A nanobody against a putative Lactobacillus acetyltransferase

The starting design is a 112-residue nanobody (VHH) that meets a putative acetyltransferase from Lactobacillus with all three CDRs and part of its framework. Structures and outcomes here are computed, and none comes from an assay.

Target sequence: MTELNCRLATEADLAALCQFYQDICAHQKDDQFGADWHWGIYPREKDIAEAIAQKRAVVGIKDGKIASAGILTVGNDPLYSKFAWPTPAEDNEIAVLHLYGVHPSFRRQGLSSVLLTFIRDQAKKLGCKSIRLDSMDGNVPARRLYEKNGWRFVSQETVYYDDIGDCKVDLLELAL

Starting design: EVQLVESGGGLVQAGGSLRLSCVASGIDDDIINMAWYRQPPGNERDWVATIHGRRRVIADSVKGRFTVSRDNAKNTLYLQMNSLEPEDTATYYCWDFWRNIWGQGTLVTVSS

Here is the predicted structure of the unmutated complex.
């Protein structure tokens, strides 16, 4: 019924977007799966402010509130640089999706895919041939969401986390 | 303004060790979005190591020999390089990939 209003975030959105990520971080203990973000370490206010200033932050608005958000950058992520990716592309043709999430109060099927369509369109406008991301191994809802929206599994990699040690992450790519 | 300055490069014999530093000035927050790259003579820049939030990743070619770390009190990113080989010869750069700021590089030469 009510649709999500998708747009780039502006400086006026900074406080609300920071609260959005804080709410996600606070709710993670009640989630069976999640991104395991830690407010103040990753993400933090200065990172979000920079993303807004660089026109990289996208938001989906419902009922005057941020229901979903993510950060889209252009240029291959340094984490990804050693891997072979299915889509041949120059660095300026590769987008990376970071910090994609849906607010706990809006976690019903149907909203989580809507902002991804806007993100795909943004990446196309920026001249990109692919959108790359990773998710923690075992985060089935996230993997399912991305695969439903056309992302394909690329490989699994081991990544060291300061507080939990070696973890597996799945690399995924959407061809545009 | 944010600036990144690498140091600690130099000439070292194979099997030796160096520690590179990348000092971030103009910020007063933690280092969480930074990477090391290297550019061997006559070649393109290659990724070496990344700190991203709580995550650390090392390139397979240097795994077990190199370690990436940070000291947030000093706003410094480190690359500890052990068991150096001649193929590690390169200019080493740090990159704040969130702000898209590169350092000027520090040259490491490993002699056989």
């Amino acid at each position: 019924m009510t649709e999500l209003n998708c747009r780039l975030a502006t400086e006026a959105d900074l406080a609300a977007l920071c609260q959005f990520y804080q709410d996600i971080c606070a709710h993670q203990k009640d989630d069976q799966f999640g991104a395991d973000w830690h407010w103040g370490i990753y993400p933090r206010e200065k990172d979000i402010a920079e993303a807004i200033a660089q026109k990289r932050a996208v938001v989906g608005i419902k009922d005057g509130k941020i229901a979903s958000a993510g950060i889209l950058t252009v240029g291959n992520d340094p984490l990804y640089s050693k891997f072979a990716w299915p889509t041949p592309a120059e660095d300026n043709e590769i987008a990376v999706l970071h910090l994609y999430g849906v607010h706990p109060s809006f976690r019903r099927q149907g909203l989580s895919s809507v902002l991804l369509t806007f993100i795909r369109d943004q990446a196309k406008k920026l001249g990109c041939k692919s959108i790359r991301l990773d998710s923690m191994d075992g985060n089935v809802p996230a993997r399912r969401l991305y695969e439903k929206n056309g992302w394909r599994f690329v490989s699994q990699e081991t990544v060291y986390y300061d507080d939990i040690g070696d973890c597996k992450v799945d690399l995924l790519e959407l061809a545009l | 303004e944010v600036q990144l300055v690498e140091s600690g490069g130099g000439l070292v014999q194979a099997g030796g060790s160096l520690r590179l530093s990348c000092v971030a000035s103009g910020i007063d927050d933690d280092i969480i979005n930074m990477a090391w790259y290297r550019q061997p003579p006559g070649n393109e820049r290659d990724w070496v190591a990344t700190i991203h939030g709580r995550r650390r990743v090392i390139a397979d070619s240097v795994k077990g020999r190199f370690t990436v770390s940070r000291d947030n009190a000093k706003n410094t990113l480190y690359l500890q390089m052990n068991s150096l080989e001649p193929e590690d010869t390169a200019t080493y750069y740090c990159w704040d990939f969130w702000r898209n700021i590169w350092g000027q590089g520090t040259l490491v030469t490993v002699s056989s």

Numbering is sequential along each chain and follows no antibody scheme. CDR1 lies against the target's Tyr42, Arg44, Lys46 and Asp47. CDR2 follows the target's Val159 to Asp163, with arginines reaching several aspartates. Aromatic residues from CDR3 and the framework gather around the target's Pro78. Mutations are always in the binder, and each variant is made from the current lead, initially the starting design.

Variant 1. Asn33→Asp + Arg54→Gly + Arg56→Ile. Asn33 hydrogen-bonds to the target's Asp47, Arg54 forms salt bridges with its Asp36 and Asp163, and Arg56 pairs with its Asp162. With these mutations, the binder is predicted to grip the target worse. No reliable pose emerges. Removing positive charges and adding a negative one probably suits this acidic surface poorly, though the effects cannot be separated.

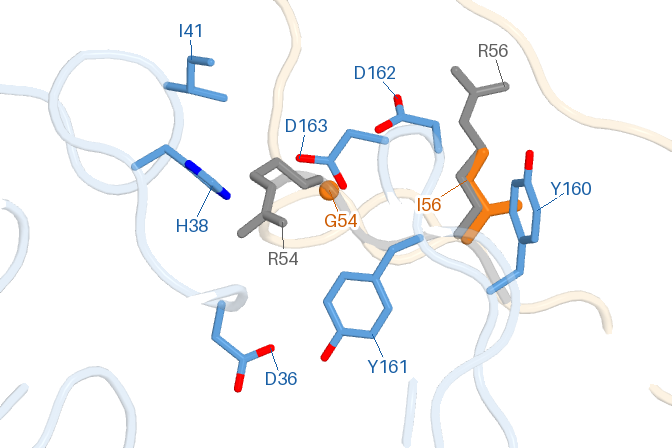
Arg54→Gly and Arg56→Ile near the target's Asp36, Asp162 and Asp163, with old side chains gray, new ones orange and target residues blue. The close-ups each come from a single predicted structure, whose polar contacts are dashed; the text follows the consensus of the predictions, so the two can differ.

Variant 2. Phe97→Tyr. This CDR3 phenylalanine rests on the target's Pro78. In the model, the variant performs on par with the current lead and is not carried forward. Tyrosine keeps the proline contact and hydrogen-bonds to the target's Thr73 and His98, while the binder's Asn33 loses its bond to target Asp47. The gain and loss may cancel.

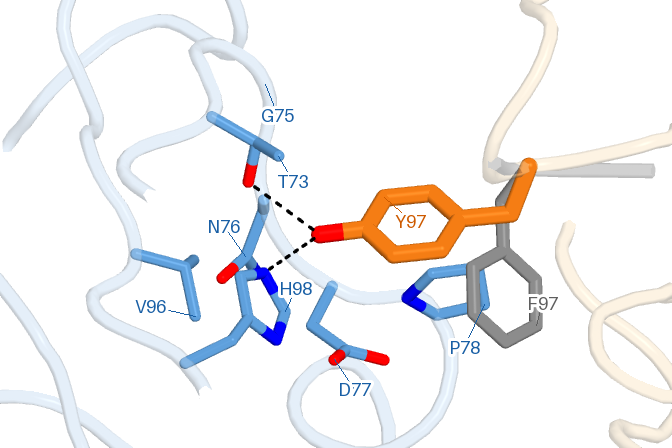
Phe97→Tyr with the target's Thr73, Asp77, Pro78 and His98.

Variant 3. Asp29→Phe + Ile32→Gly + Arg56→Thr. Asp29 forms a salt bridge with the target's Arg44, Ile32 lies against its Tyr42 and Arg44, and Arg56 reaches its Tyr160 and Asp162. The predicted effect is to weaken binding. The binder cannot be placed with confidence. Glycine offers no side chain to pack, and threonine cannot replace a salt bridge, so either could contribute.

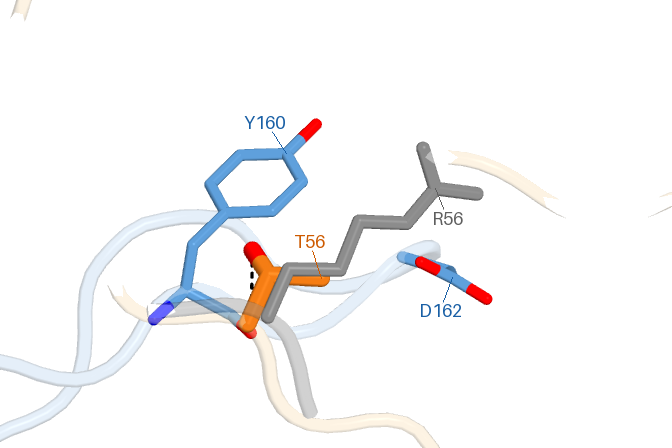
Arg56→Thr beside the target's Tyr160 and Asp162.

Variant 4. Ile32→Gly + Arg56→Lys + Arg99→His. Ile32 contacts the target's Tyr42 and Arg44, and Arg56 pairs with its Asp162. Arg99 touches target Glu50 but also sits near the like-charged Arg44. With these mutations, predicted affinity falls, and the pose is uncertain. Lysine preserves the charge at 56, which makes the lost Ile32 packing a plausible suspect, though it is not tested alone.

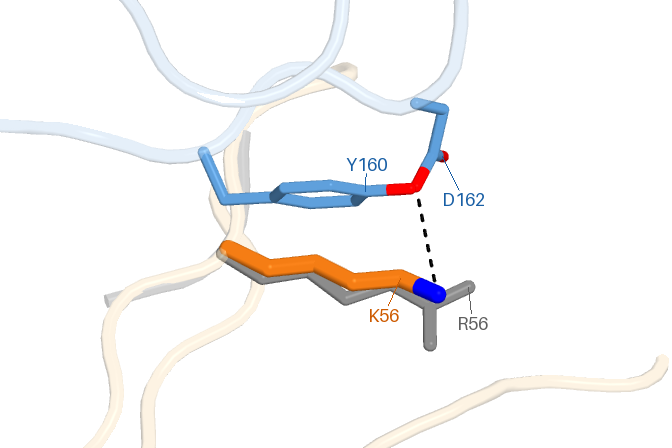
Arg56→Lys beside the target's Tyr160 and Asp162.

Variant 5. Arg55→Tyr + Arg56→Ser. These CDR2 arginines lie along the target's Val159 to Tyr161 and form salt bridges with its Asp134 and Asp162, respectively. If the binder takes on both mutations, its engagement is expected to be impaired. The model finds no convincing placement, perhaps because neither replacement can balance an aspartate's charge.

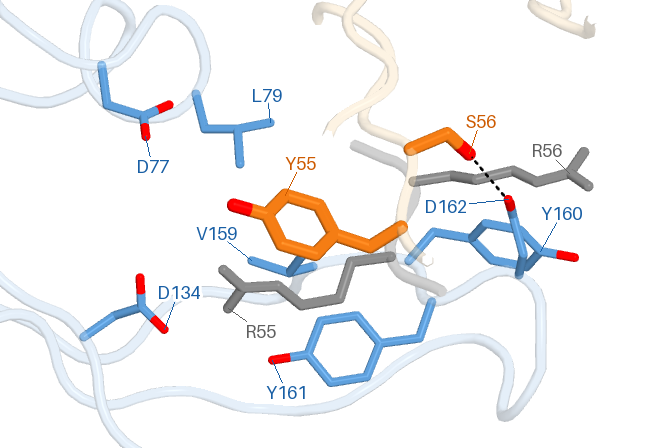
Arg55→Tyr and Arg56→Ser with the target's Asp134, Tyr160, Tyr161 and Asp162.

Variant 6. Asp29→Ile + Ile32→Leu + Arg54→Ile. Asp29 and Ile32 both meet the target's Arg44, while Arg54 contacts its His38, Ile41 and Tyr161 as well as Asp36 and Asp163. The binder bearing these mutations is predicted to stick less well than the current lead. Its position is unresolved. Losing salt bridges from both CDR1 and CDR2 may be more than hydrophobic packing can repay.

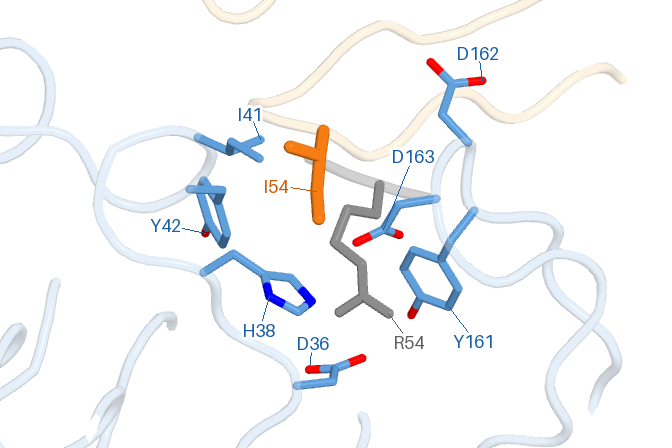
Arg54→Ile among the target's Asp36, His38, Ile41, Tyr161 and Asp163.

Variant 7. Ile58→Ser. This CDR2 isoleucine only grazes the target's Lys82. With serine, the modelled binder grips the target worse and has no dependable pose. So slight a contact does not explain the result; isoleucine may instead support the binder's own structure.

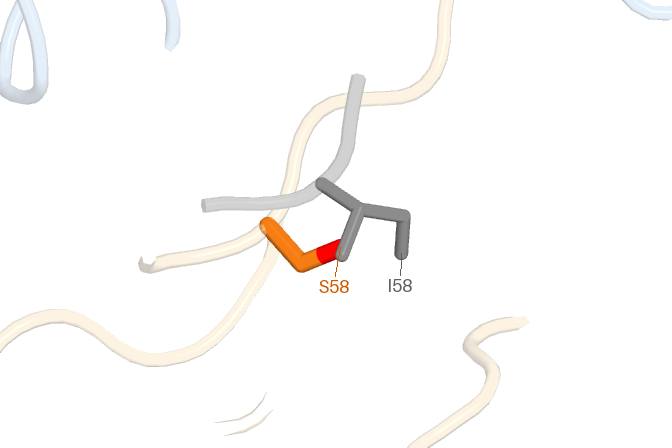
Ile58→Ser, with no target residue close enough to be drawn.

Variant 8. Asp29→Asn + Trp98→Arg. Asp29 pairs with the target's Arg44. Trp98, in CDR3, nestles among the target's Asp47, Glu50, Ile71 and His98, and its backbone hydrogen-bonds to the target's Arg56. The variant is predicted to perform worse than the current lead, with no trustworthy pose. Arginine may fill the tryptophan's site poorly and bring positive charge near the target's Arg56, although the salt bridge at 29 is also given up.

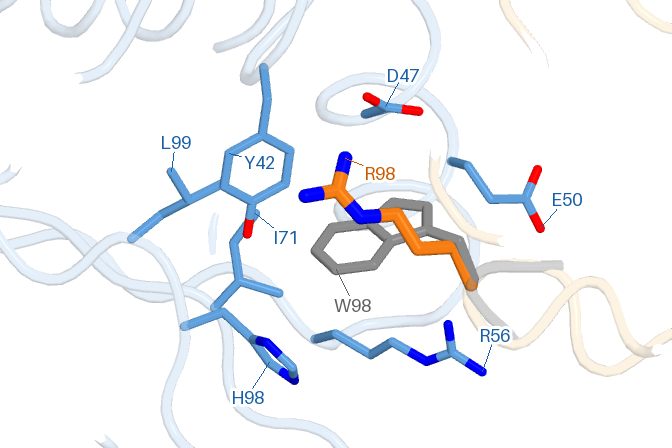
Trp98→Arg, with the variant laid onto the earlier design's pose, near the target's Asp47, Glu50, Arg56, Ile71 and His98.

Variant 9. Thr50→Ser + Arg55→Gln + Arg99→Leu. Thr50 brushes the target's Pro78 and Leu79, Arg55 pairs with its Asp134, and Arg99 touches its Glu50. The computed effect is to weaken binding greatly. No clear pose is found. As in variant 5, target Asp134 loses its positive partner, a possible cause, but the other mutations may add to the damage.

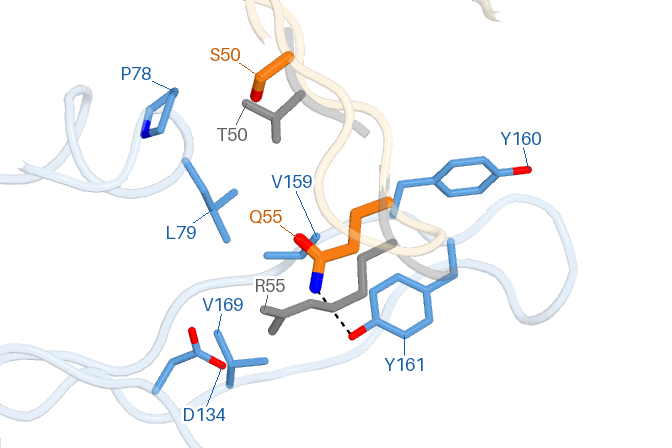
Arg55→Gln and Thr50→Ser with the target's Pro78, Leu79, Asp134 and Tyr161.

Variant 10. His52→Lys + Arg56→Lys + Phe97→Tyr. His52 hydrogen-bonds to the target's Tyr42, Arg56 meets its Tyr160 and Asp162, and Phe97 rests on its Pro78. Predicted affinity rises, and this variant becomes the current lead. Lys52 forms a salt bridge with target Asp77 and a hydrogen bond with target His98, while Lys56 and Tyr97 keep their predecessors' contacts. The binder's Asn33, Trp47 and Arg54 lose hydrogen bonds. The new charge pair is a plausible source of the gain, since Tyr97 alone makes little difference, but Lys52 is not isolated.

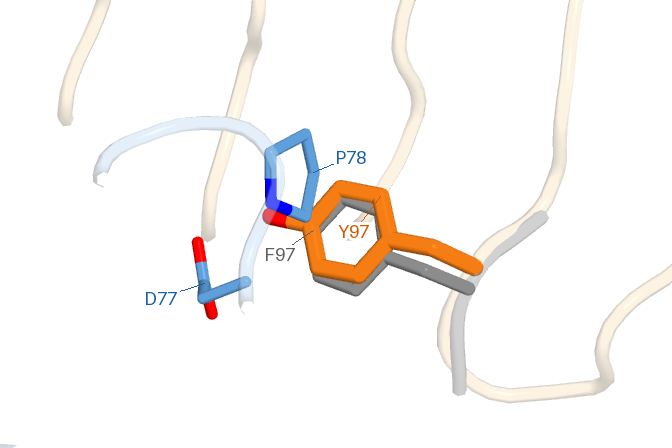
Phe97→Tyr beside the target's Asp77 and Pro78.

Variant 11. Ile32→Pro + Arg54→Leu. In the current lead, Ile32 contacts the target's Ile41, Tyr42 and Arg44, and Arg54 touches its His38, Ile41 and Tyr161 and pairs with its Asp163. If the binder takes on these mutations, its predicted engagement is preserved, and the lead stays. The pose shifts: Pro32 makes only glancing contact, while Leu54 lies against target Ile41 and bonds to it backbone to backbone. The binder's Asp30 replaces Asp29 as partner to target Arg44, and Lys52 loses target Asp77. New framework packing on the target's Pro78 and Leu79 may compensate, so Arg54 appears replaceable in this pose.

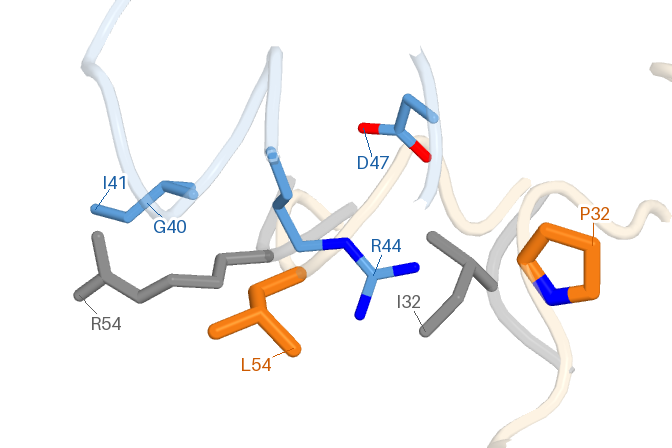
Arg54→Leu and Ile32→Pro, with the old binder laid onto the new pose, near the target's Ile41, Arg44 and Asp47.

Variant 12. Thr50→Ser + Arg54→Lys + Tyr97→Ile. Thr50 and Tyr97 both press on the target's Pro78, and Arg54 pairs with its Asp163. This binder is predicted to stick far worse than the current lead and yields no credible pose. Position 54 keeps its charge, so thinner packing around the proline is a reasonable suspect. Thr50→Ser also appears in variant 9, but never alone.

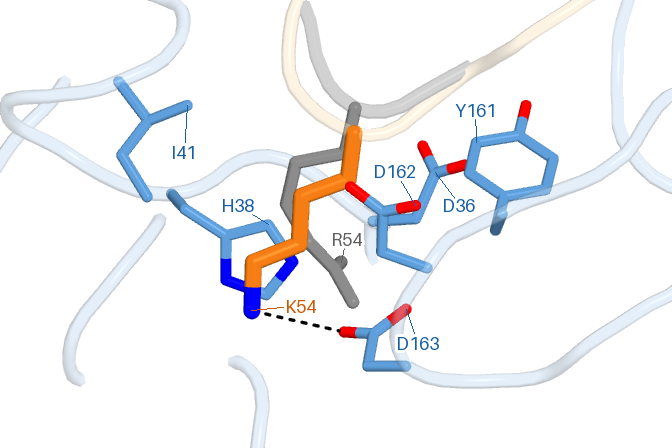
Arg54→Lys among the target's Asp36, His38, Tyr161 and Asp163.

Variant 13. Asp29→Phe + Lys52→Phe. Asp29 contacts the target's Arg44 and Lys46, while Lys52 bonds to its Asp77 and His98. With both phenylalanines, the binder is expected to grip far worse. Its placement is unreliable. A bulky nonpolar ring at 52 may fit badly between polar partners, though the change at 29 could contribute.

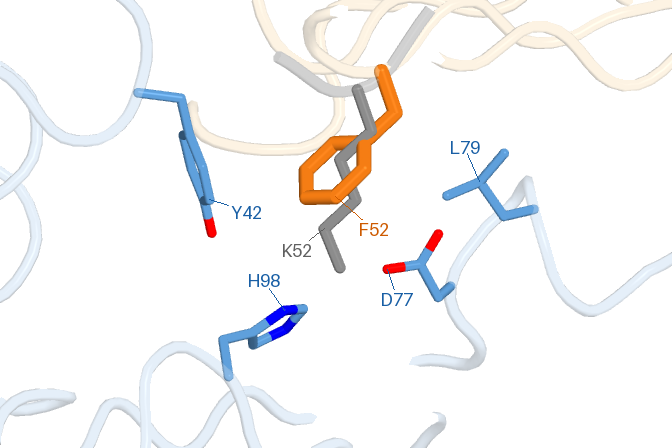
Lys52→Phe with the target's Tyr42, Asp77, Leu79 and His98.

Variant 14. Asp30→Gly. This CDR1 residue hydrogen-bonds to the target's Arg44 through its backbone. The variant is predicted to perform better than the current lead and replaces it. Gly30 keeps the bond, and the binder's Asp29 gains its own backbone bond to Arg44. Glycine's flexibility probably lets the loop settle more closely against the target.

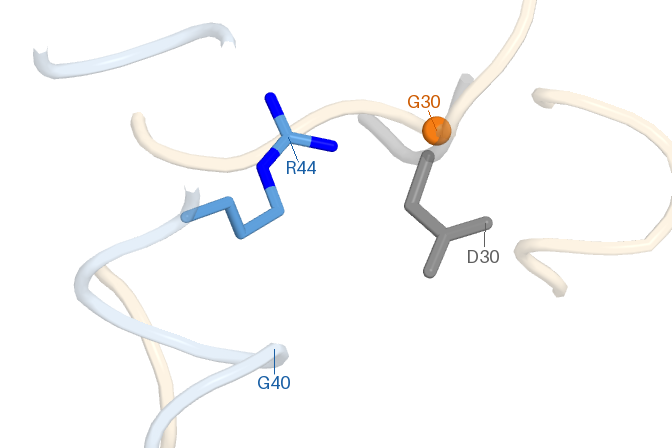
Asp30→Gly beside the target's Gly40 and Arg44.

Variant 15. Asp29→Phe + Arg99→His. Asp29 holds the target's Arg44 through a backbone bond and a salt bridge, while Arg99 sits close to that same positive residue. The predicted effect is to strengthen binding, and the variant becomes the current lead. Phe29 makes only light contact, and His99 rests on target Glu50. The binder's Trp98 trades the target's Asp47 and Glu50 for Thr73, and Val57 gains target Glu157. Relieved repulsion at 99 may explain the gain, though neither mutation is isolated. Their presence here suggests that the losses in variants 3, 4 and 13 depend on accompanying mutations or on the background.

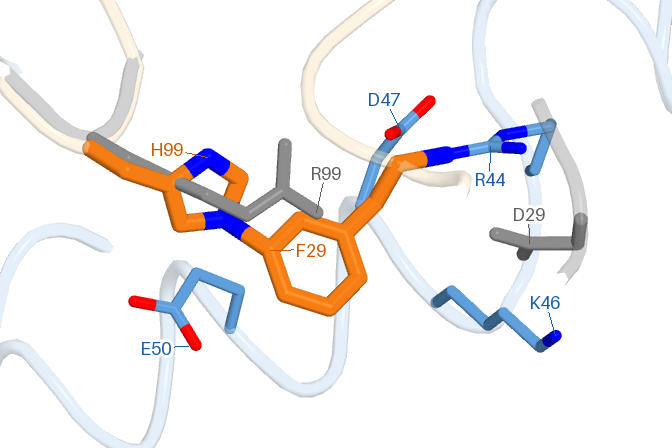
Asp29→Phe and Arg99→His, with the old binder laid onto the new pose, near the target's Arg44, Lys46, Asp47 and Glu50.

Variant 16. Phe29→Gly + Ile58→Leu. Phe29 skims the target's Arg44, Lys46 and Glu50, and Ile58 grazes its Lys82. Predicted affinity stays about where it was, so the lead is unchanged. Gly29 makes a backbone bond to target Arg44, the binder's Asp28 loses its salt bridge with target Lys46, and Leu58 remains peripheral. The ring at 29 seems dispensable, and leucine may supply bulk at 58 that serine lacks.

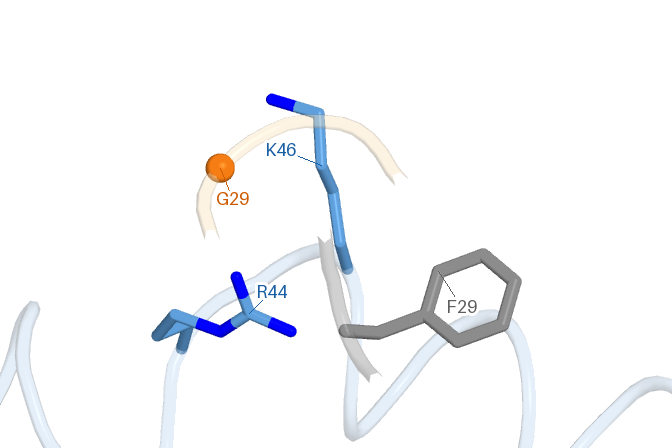
Phe29→Gly, with the old binder laid onto the new pose, beside the target's Arg44 and Lys46.

The best design overall is variant 15, carrying Asp29→Phe + Asp30→Gly + His52→Lys + Arg56→Lys + Phe97→Tyr + Arg99→His. It is predicted to bind far better than the start, with a confidently modelled interface.

Final design: EVQLVESGGGLVQAGGSLRLSCVASGIDFGIINMAWYRQPPGNERDWVATIKGRRKVIADSVKGRFTVSRDNAKNTLYLQMNSLEPEDTATYYCWDYWHNIWGQGTLVTVSS

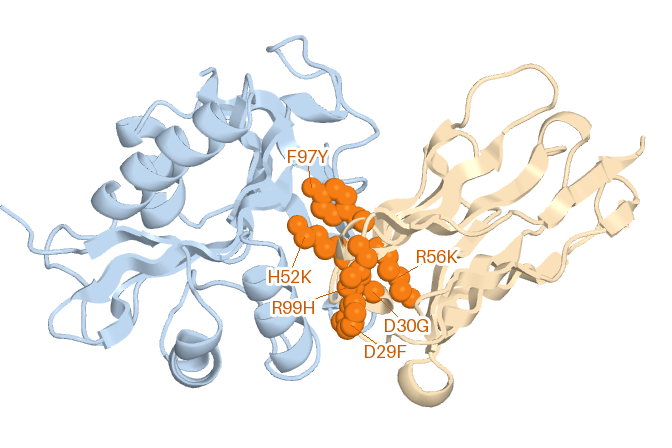
The whole final complex, with the target pale blue, the binder pale orange and side chains that differ from the start as orange spheres.

Against this target, the predictions favor a positive CDR2: the binder's Lys52, Arg54, Arg55 and Lys56 face the target's Asp77, Asp163, Asp134 and Asp162, respectively. Either lysine or arginine serves at 56, whose backbone also bonds to target Tyr160, and leucine is tolerated at 54 in one shifted pose. They also favor close packing around the target's Pro78 by the binder's Thr50, Trp95 and an aromatic residue at 97, with Trp47 bonding to the proline's backbone. The binder's Trp98 supplies a large ring against the target's Ile71, Thr73 and His98. At the edges, the binder's Asp28 and Asp60 pair with the target's Lys46 and Lys82.

Near the target's Arg44, the predictions favor glycine at binder position 30 and probably a mostly neutral histidine at 99, while 29 is permissive. They disfavor serine at 58 and, on evidence from combined mutations only, removing the charge at 55 or 56, glycine at 32, serine at 50, phenylalanine at 52, and losing the rings at 97 or 98.